# Antibody substitutions against a bacterial DUF1858 domain-containing protein

Target sequence: MSERITPETRVRPILERWPSTYEVFRSHGCPDMRRGLFAITARFMPLRWAARFHRVPLQKLLDELNACAEREQR

Starting antibody Fv, numbered sequentially along each chain: VH: QVQLQQSAAELARPGASVKMSCKASGYTFTFSLMHWIKQRPGQGLEWIGYIRPGNGETEYNQKFRDKTTLTADKSSSTAYMQLSSLTSEDSAVYYCARTELGGFYFGYWGQGTLVTVSA VL: QAVVTQESALTTSPGETVTLTCRSSTGSVDDIDSANWVQEKPDHLFTGLIGGTSKRVPGVPARFSGSLIGDKAALTITGAQTEDEAIYFCALAFSNHYVFGGGTKLTVL

The two are predicted to dock like this:
Amino acid sequence: MSERITPETRVRPILERWPSTYEVFRSHGCPDMRRGLFAITARFMPLRWAARFHRVPLQKLLDELNACAEREQR
Amino acid sequence: QVQLQQSAAELARPGASVKMSCKASGYTFTFSLMHWIKQRPGQGLEWIGYIRPGNGETEYNQKFRDKTTLTADKSSSTAYMQLSSLTSEDSAVYYCARTELGGFYFGYWGQGTLVTVSA
Amino acid sequence: QAVVTQESALTTSPGETVTLTCRSSTGSVDDIDSANWVQEKPDHLFTGLIGGTSKRVPGVPARFSGSLIGDKAALTITGAQTEDEAIYFCALAFSNHYVFGGGTKLTVL
């Protein structure tokens, strides 16, 4: 059973579970979330809030993140 | 208006435990982190840890991990810190301070709770 | 373990501009470290001034500004007032925790 990233999935677990998702977040203009303040807040930030805060279309971000996760699980 | 009201000073003997409180008002308690900070006389500030009151999640400074327990009660908008196995090194003023989950600053602080541990 | 270092004491005069600095043992300070500045006045009165390097807490006077200068975070008080006599702490965010500096005692004579 493959895991699915949803709008409620928190950012830091995504980055930790699927490291290649870091580049997806960066390509959409998100800050470096592997250190400092944003590493802390990413523990609590649902993806839908991250998308809203950074003005990223949520569905596009979800599709790209889930594609990354599926590639890593193969 | 954000307000953090801390409980009264504690006087305790070595080996005992104390539990202090920080009652919050003027903001959404569950969308924030409540931090705890220790100040000994003549020493700077030490970050102890935080709790996310909305779900009870915590993070601790490793130095305090075996010393402290952070809890929260959503219905009363109150965060708690328990100090266990007290020693003279625990004598200090303890502050609660708030950050928002997506926020940038320690904008609002409680007035502090003095803990005195004496033999 | 990371150490955050500040000047122990600084002296200024009313109307002068003074800059306090905040250095990290791990390297240059940048916006991701989210420098915070907190003021302590007598009777343990703590007030947040700046977070996220340069974002002023609502209600904090405009004479307080935050920035990066070289490899350090800085708090600048432009036109210091006698009531600015206080201890100023900086804090930096790391991946899992925060570290406070030792504090700078600012004297305004």

All structures here are computer models, and the binding outcomes drawn from them are predicted rather than measured.

## Step 1: heavy-chain Y50T

Problem: What happens when threonine replaces this CDR-H2 tyrosine in the starting template?

Solution: Computed binding goes down sharply with Y50T. The tyrosine rests against target I40 and F44, while the variant has no reliable placement. Threonine is probably too short to cover these hydrophobic residues.

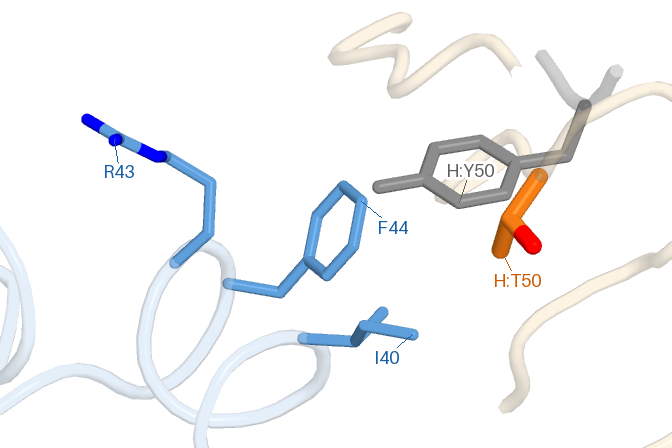
Heavy-chain Y50T, with the old side chain gray, the new one orange, and target I40, R43 and F44 blue. Throughout, dashed lines are the polar contacts of just the one model drawn; a bond that most other predictions lack is treated as absent in the text.

## Step 2: heavy-chain L101Y

Problem: How does tyrosine compare with leucine in CDR-H3?

Solution: L101Y badly underperforms in silico. Leucine contacts target F44, but with tyrosine the model cannot settle on a complex. The larger, more polar side chain may fit poorly there.

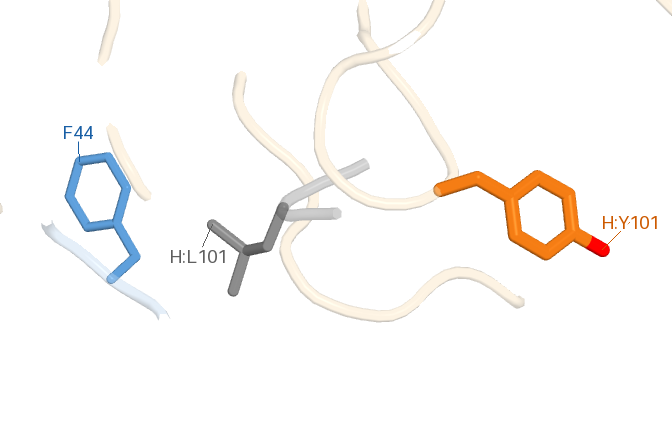
Heavy-chain L101Y overlaid on the template's pose, with target F44.

## Step 3: heavy-chain E57F

Problem: What follows from exchanging a CDR-H2 acid for phenylalanine?

Solution: Predicted affinity decreases with E57F. Glutamate forms a salt bridge with target R10 and touches F44. The variant docks differently, with phenylalanine against target R26, S27 and G29, suggesting that the charge pair helps orient the antibody.

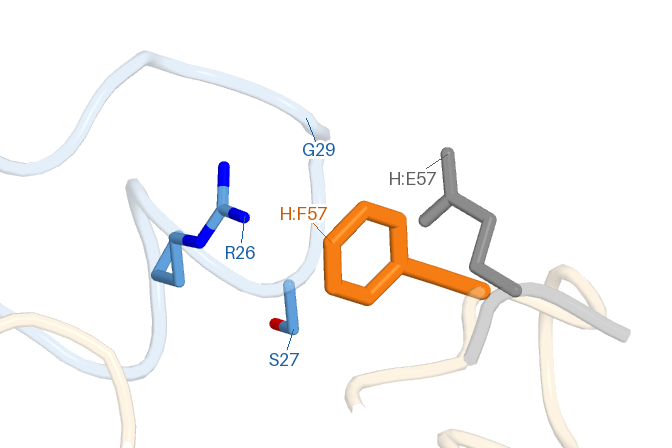
Heavy-chain E57F with target R26, S27 and G29, the template overlaid on the new pose.

## Step 4: light-chain A93Q

Problem: How does glutamine fare in place of this CDR-L3 alanine?

Solution: A93Q is far less likely to bind, by the model. Alanine lies against target G36 and L37, and glutamine yields no dependable arrangement, perhaps for lack of room.

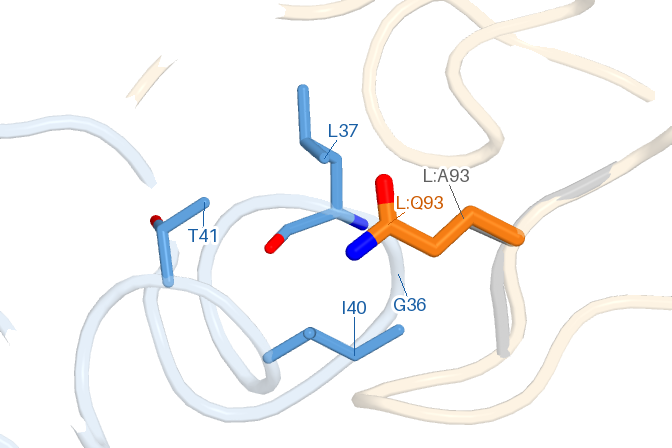
Light-chain A93Q overlaid on the template's pose, with target G36, L37, I40 and T41.

## Step 5: light-chain D30E

Problem: What does lengthening this CDR-L1 acid by one carbon do?

Solution: The predicted effect of D30E is strongly negative. Aspartate makes a salt bridge to target R35, whereas glutamate leaves the docking uncertain. Since the charge is unchanged, geometry seems to matter.

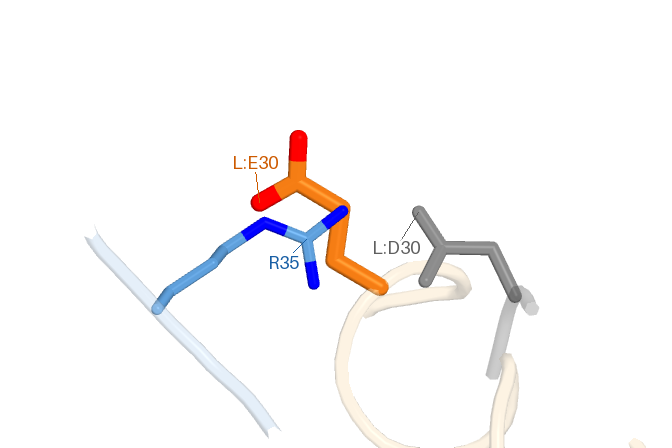
Light-chain D30E overlaid on the template's pose, with target R35.

## Step 6: light-chain I32R

Problem: What happens when arginine replaces this CDR-L1 isoleucine?

Solution: Predicted affinity decreases steeply with I32R. Isoleucine touches target R35 and F38 and shares a backbone hydrogen bond with L37. No convincing complex emerges with arginine, whose positive charge may repel target R35.

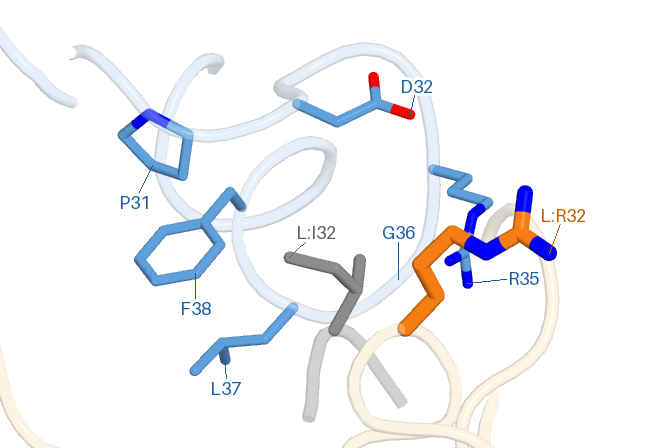
Light-chain I32R overlaid on the template's pose, with target residues including R35, L37 and F38.

## Step 7: light-chain N96T

Problem: How does threonine compare with asparagine in CDR-L3?

Solution: N96T underperforms in silico by a wide margin. Asparagine hydrogen-bonds to target R12 and R43 and leans on the latter. The variant cannot be placed reliably, possibly because threonine lacks the amide's reach and bonding geometry.

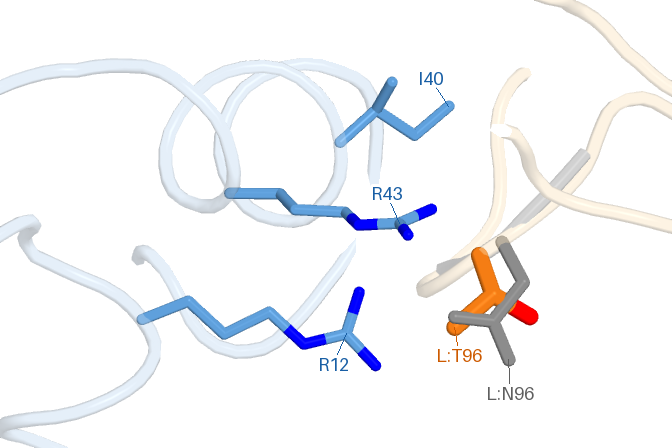
Light-chain N96T with target R12, I40 and R43.

## Step 8: heavy-chain L101N

Problem: What does a polar residue of roughly leucine's size do here?

Solution: Computed binding goes down with L101N, though less than with tyrosine. Leucine's contact with target F44 again gives way to an uncertain complex. Both results suggest a preference for a medium-sized, nonpolar side chain.

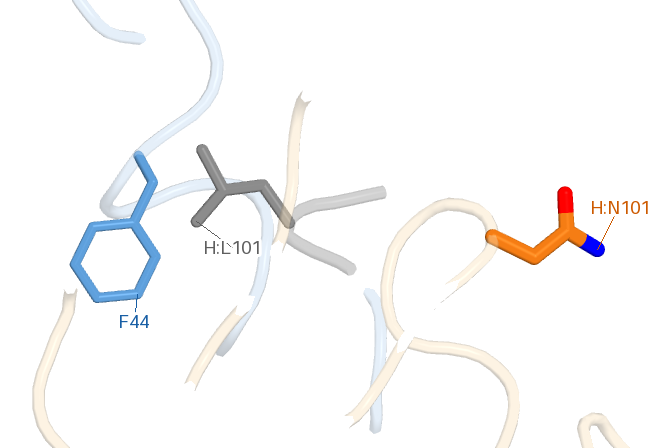
Heavy-chain L101N overlaid on the template's pose, with target F44.

## Step 9: light-chain I32H

Problem: How does histidine fare in place of this isoleucine?

Solution: Predicted affinity increases, and I32H joins the template. Histidine keeps the contacts with target R35, F38 and the L37 backbone. It also touches target D32 and adds hydrogen bonds to that residue's backbone and to R35, although light-chain D33 loses its salt bridge to R35. A compact, largely neutral ring may supply polar bonds without arginine's repulsion.

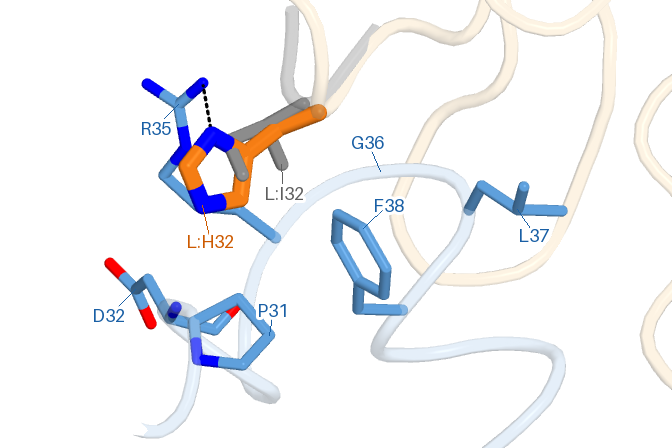
Light-chain I32H with target residues including D32, R35, L37 and F38.

## Step 10: heavy-chain T30R

Problem: What comes of adding a positive charge to CDR-H1?

Solution: Computed binding stays about level, and T30R is not kept. Neither residue contacts the target consistently, which probably explains the indifference.

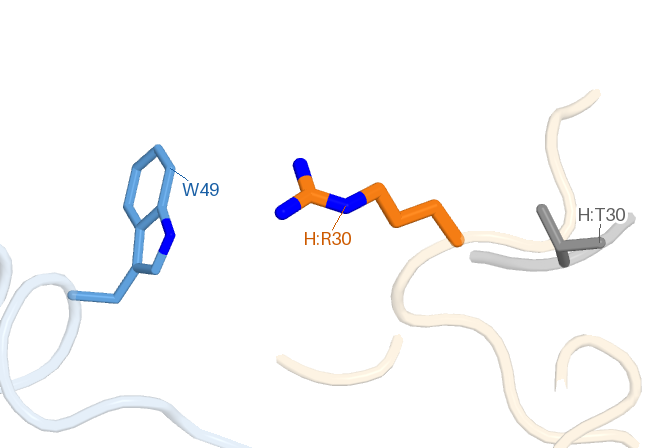
Heavy-chain T30R with target W49, the template overlaid on the new pose.

## Step 11: light-chain S95D

Problem: What happens when this CDR-L3 serine, near target R12, becomes an acid?

Solution: S95D is less likely to bind, by the model. Its backbone still hydrogen-bonds to target R12, but neighboring light-chain N96 loses its own bond to that arginine. The cost may therefore be indirect.

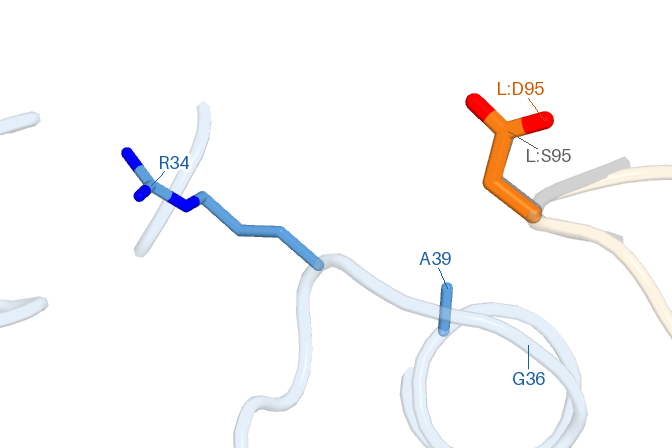
Light-chain S95D with target R34, G36 and A39.

## Step 12: light-chain N96E

Problem: How does glutamate compare with asparagine beside the target's arginines?

Solution: N96E has a strongly negative predicted effect. Asparagine's hydrogen bond to target R12 gives way to salt bridges with R12 and R43, and light-chain S95 gains a bond to the target R34 backbone. These seemingly favorable contacts do not explain the result.

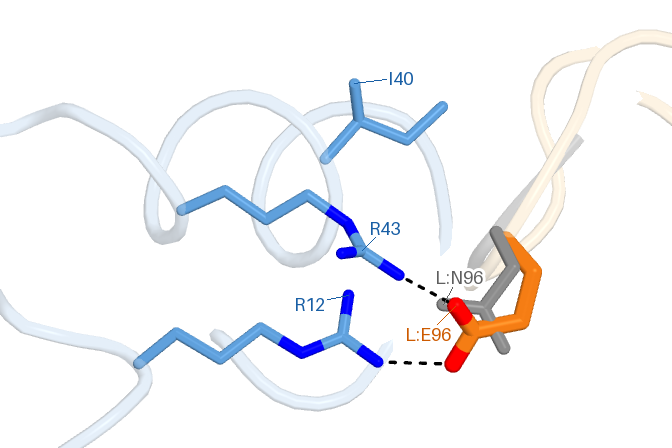
Light-chain N96E with target R12, I40 and R43.

## Step 13: heavy-chain G102F

Problem: What follows when phenylalanine replaces this CDR-H3 glycine?

Solution: G102F outperforms the template in silico and is carried forward with light-chain I32H. Glycine only grazes target T41, whereas phenylalanine nestles against T41, F44, M45 and W49. The ring plausibly covers a mostly hydrophobic patch that glycine leaves open. The heavy-chain T58 backbone also gains a hydrogen bond to target R43.

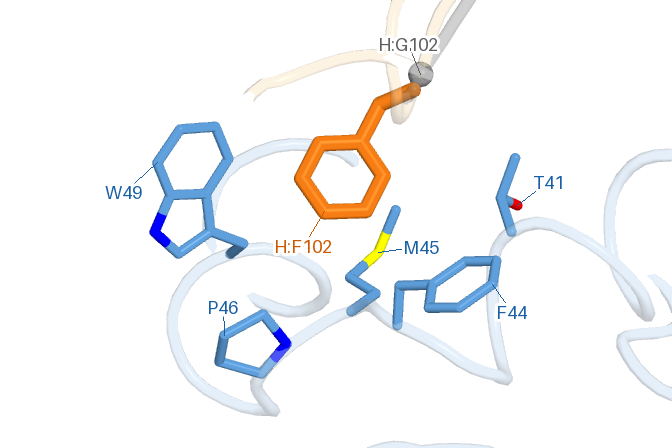
Heavy-chain G102F with target T41, F44, M45, P46 and W49.

## Step 14: light-chain S34Y

Problem: What does tyrosine do in place of this CDR-L1 serine?

Solution: Computed binding goes down markedly with S34Y. Serine touches target L37, and tyrosine reaches F38 as well. Light-chain D33 regains its salt bridge to target R35, and light-chain Y98 meets L37. These gains leave the drop unexplained, though the added bulk may strain the fit.

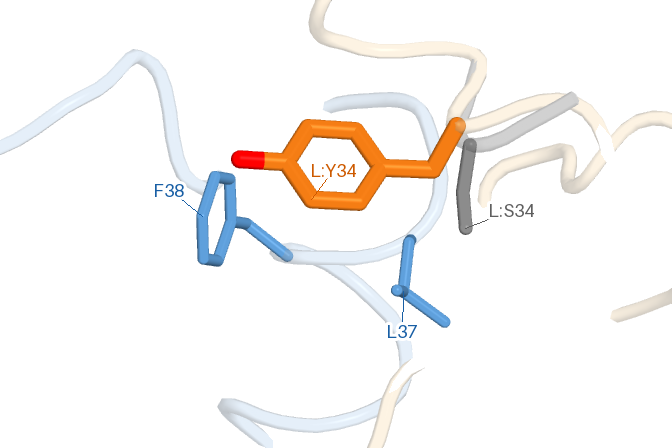
Light-chain S34Y with target L37 and F38.

## Step 15: light-chain D31W

Problem: How does tryptophan compare with this CDR-L1 aspartate?

Solution: The predicted effect of D31W is about neutral, so the template stands. Either residue merely brushes target F38. Heavy-chain F102 loses contact with target W49, at no evident cost.

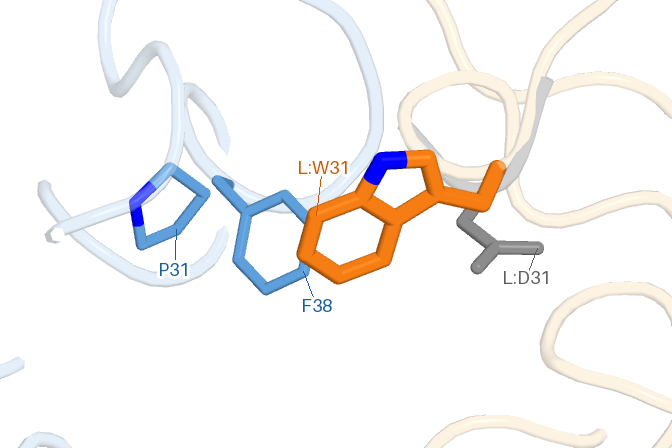
Light-chain D31W with target P31 and F38.

## Step 16: light-chain S34V

Problem: What happens with valine in place of serine beside target L37?

Solution: S34V is much less likely to bind, by the model. Contact with target L37 persists and light-chain D33 again pairs with target R35, so the contacts offer no clear cause. Together with S34Y, this suggests that serine's small size matters.

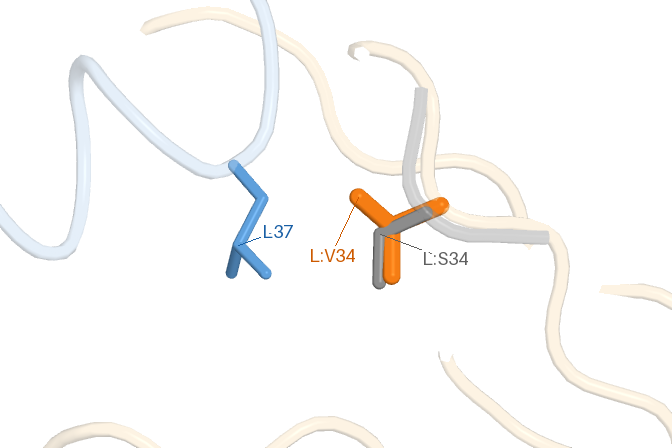
Light-chain S34V with target L37.

## Step 17: heavy-chain T58W

Problem: What comes of replacing this CDR-H2 threonine with tryptophan?

Solution: Predicted affinity is essentially unchanged, and T58W is not adopted. Both residues hydrogen-bond to target R43 through the backbone, so the side chain probably matters little.

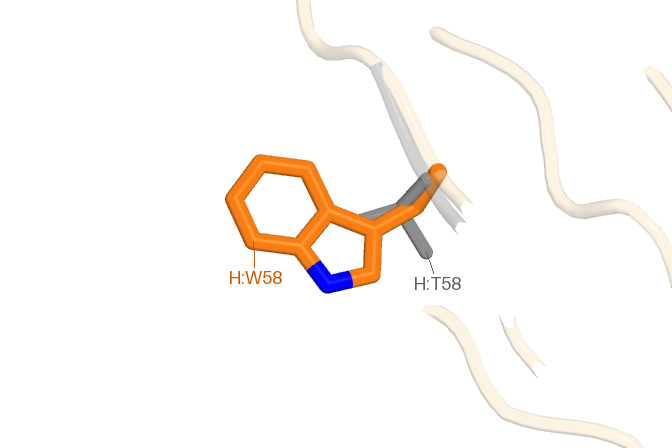
Heavy-chain T58W, with no target residue near enough to be drawn.

## The resulting design

The best design combines light-chain I32H with heavy-chain G102F. It far outperforms the starting antibody in silico, and its interface is modeled with confidence.

Final sequence: VH: QVQLQQSAAELARPGASVKMSCKASGYTFTFSLMHWIKQRPGQGLEWIGYIRPGNGETEYNQKFRDKTTLTADKSSSTAYMQLSSLTSEDSAVYYCARTELFGFYFGYWGQGTLVTVSA VL: QAVVTQESALTTSPGETVTLTCRSSTGSVDDHDSANWVQEKPDHLFTGLIGGTSKRVPGVPARFSGSLIGDKAALTITGAQTEDEAIYFCALAFSNHYVFGGGTKLTVL

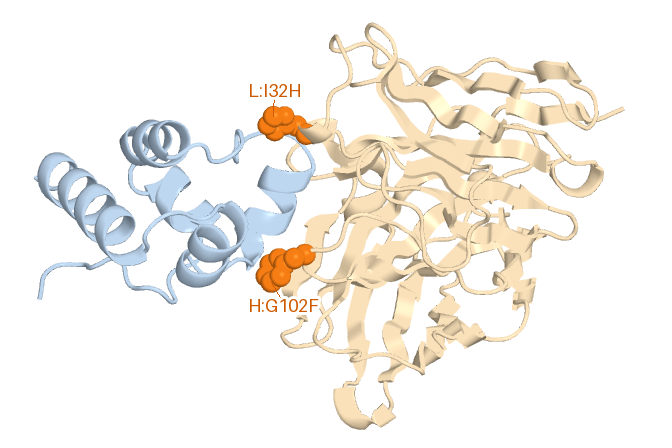
The final complex, with the target pale blue, the antibody pale orange, and light-chain H32 and heavy-chain F102 as orange spheres.

## What this target wants from a binder

The predictions favor hydrophobic cover over target I40, F44, M45 and W49. On the heavy chain, that means aromatic rings at 50 and 102 and leucine at 101, supported by F31 and L33.

They also favor precisely placed partners for the target's arginines: heavy-chain E57 for R10, heavy-chain E59 for R43, light-chain D30 for R35, and the neutral amide of light-chain N96 for R12. Histidine at light-chain 32 combines packing with hydrogen bonds around target D32 and R35. Beside target L37, the model prefers the small light-chain residues S34 and A93.

The predictions argue against enlarging those small residues, lengthening light-chain D30, or putting arginine at light-chain 32. They also disfavor acids at light-chain 95 and 96, despite the nearby arginines: extra contacts alone do not ensure better computed binding. The larger side chains tried at heavy-chain 30 and 58 and light-chain 31 bring no predicted benefit.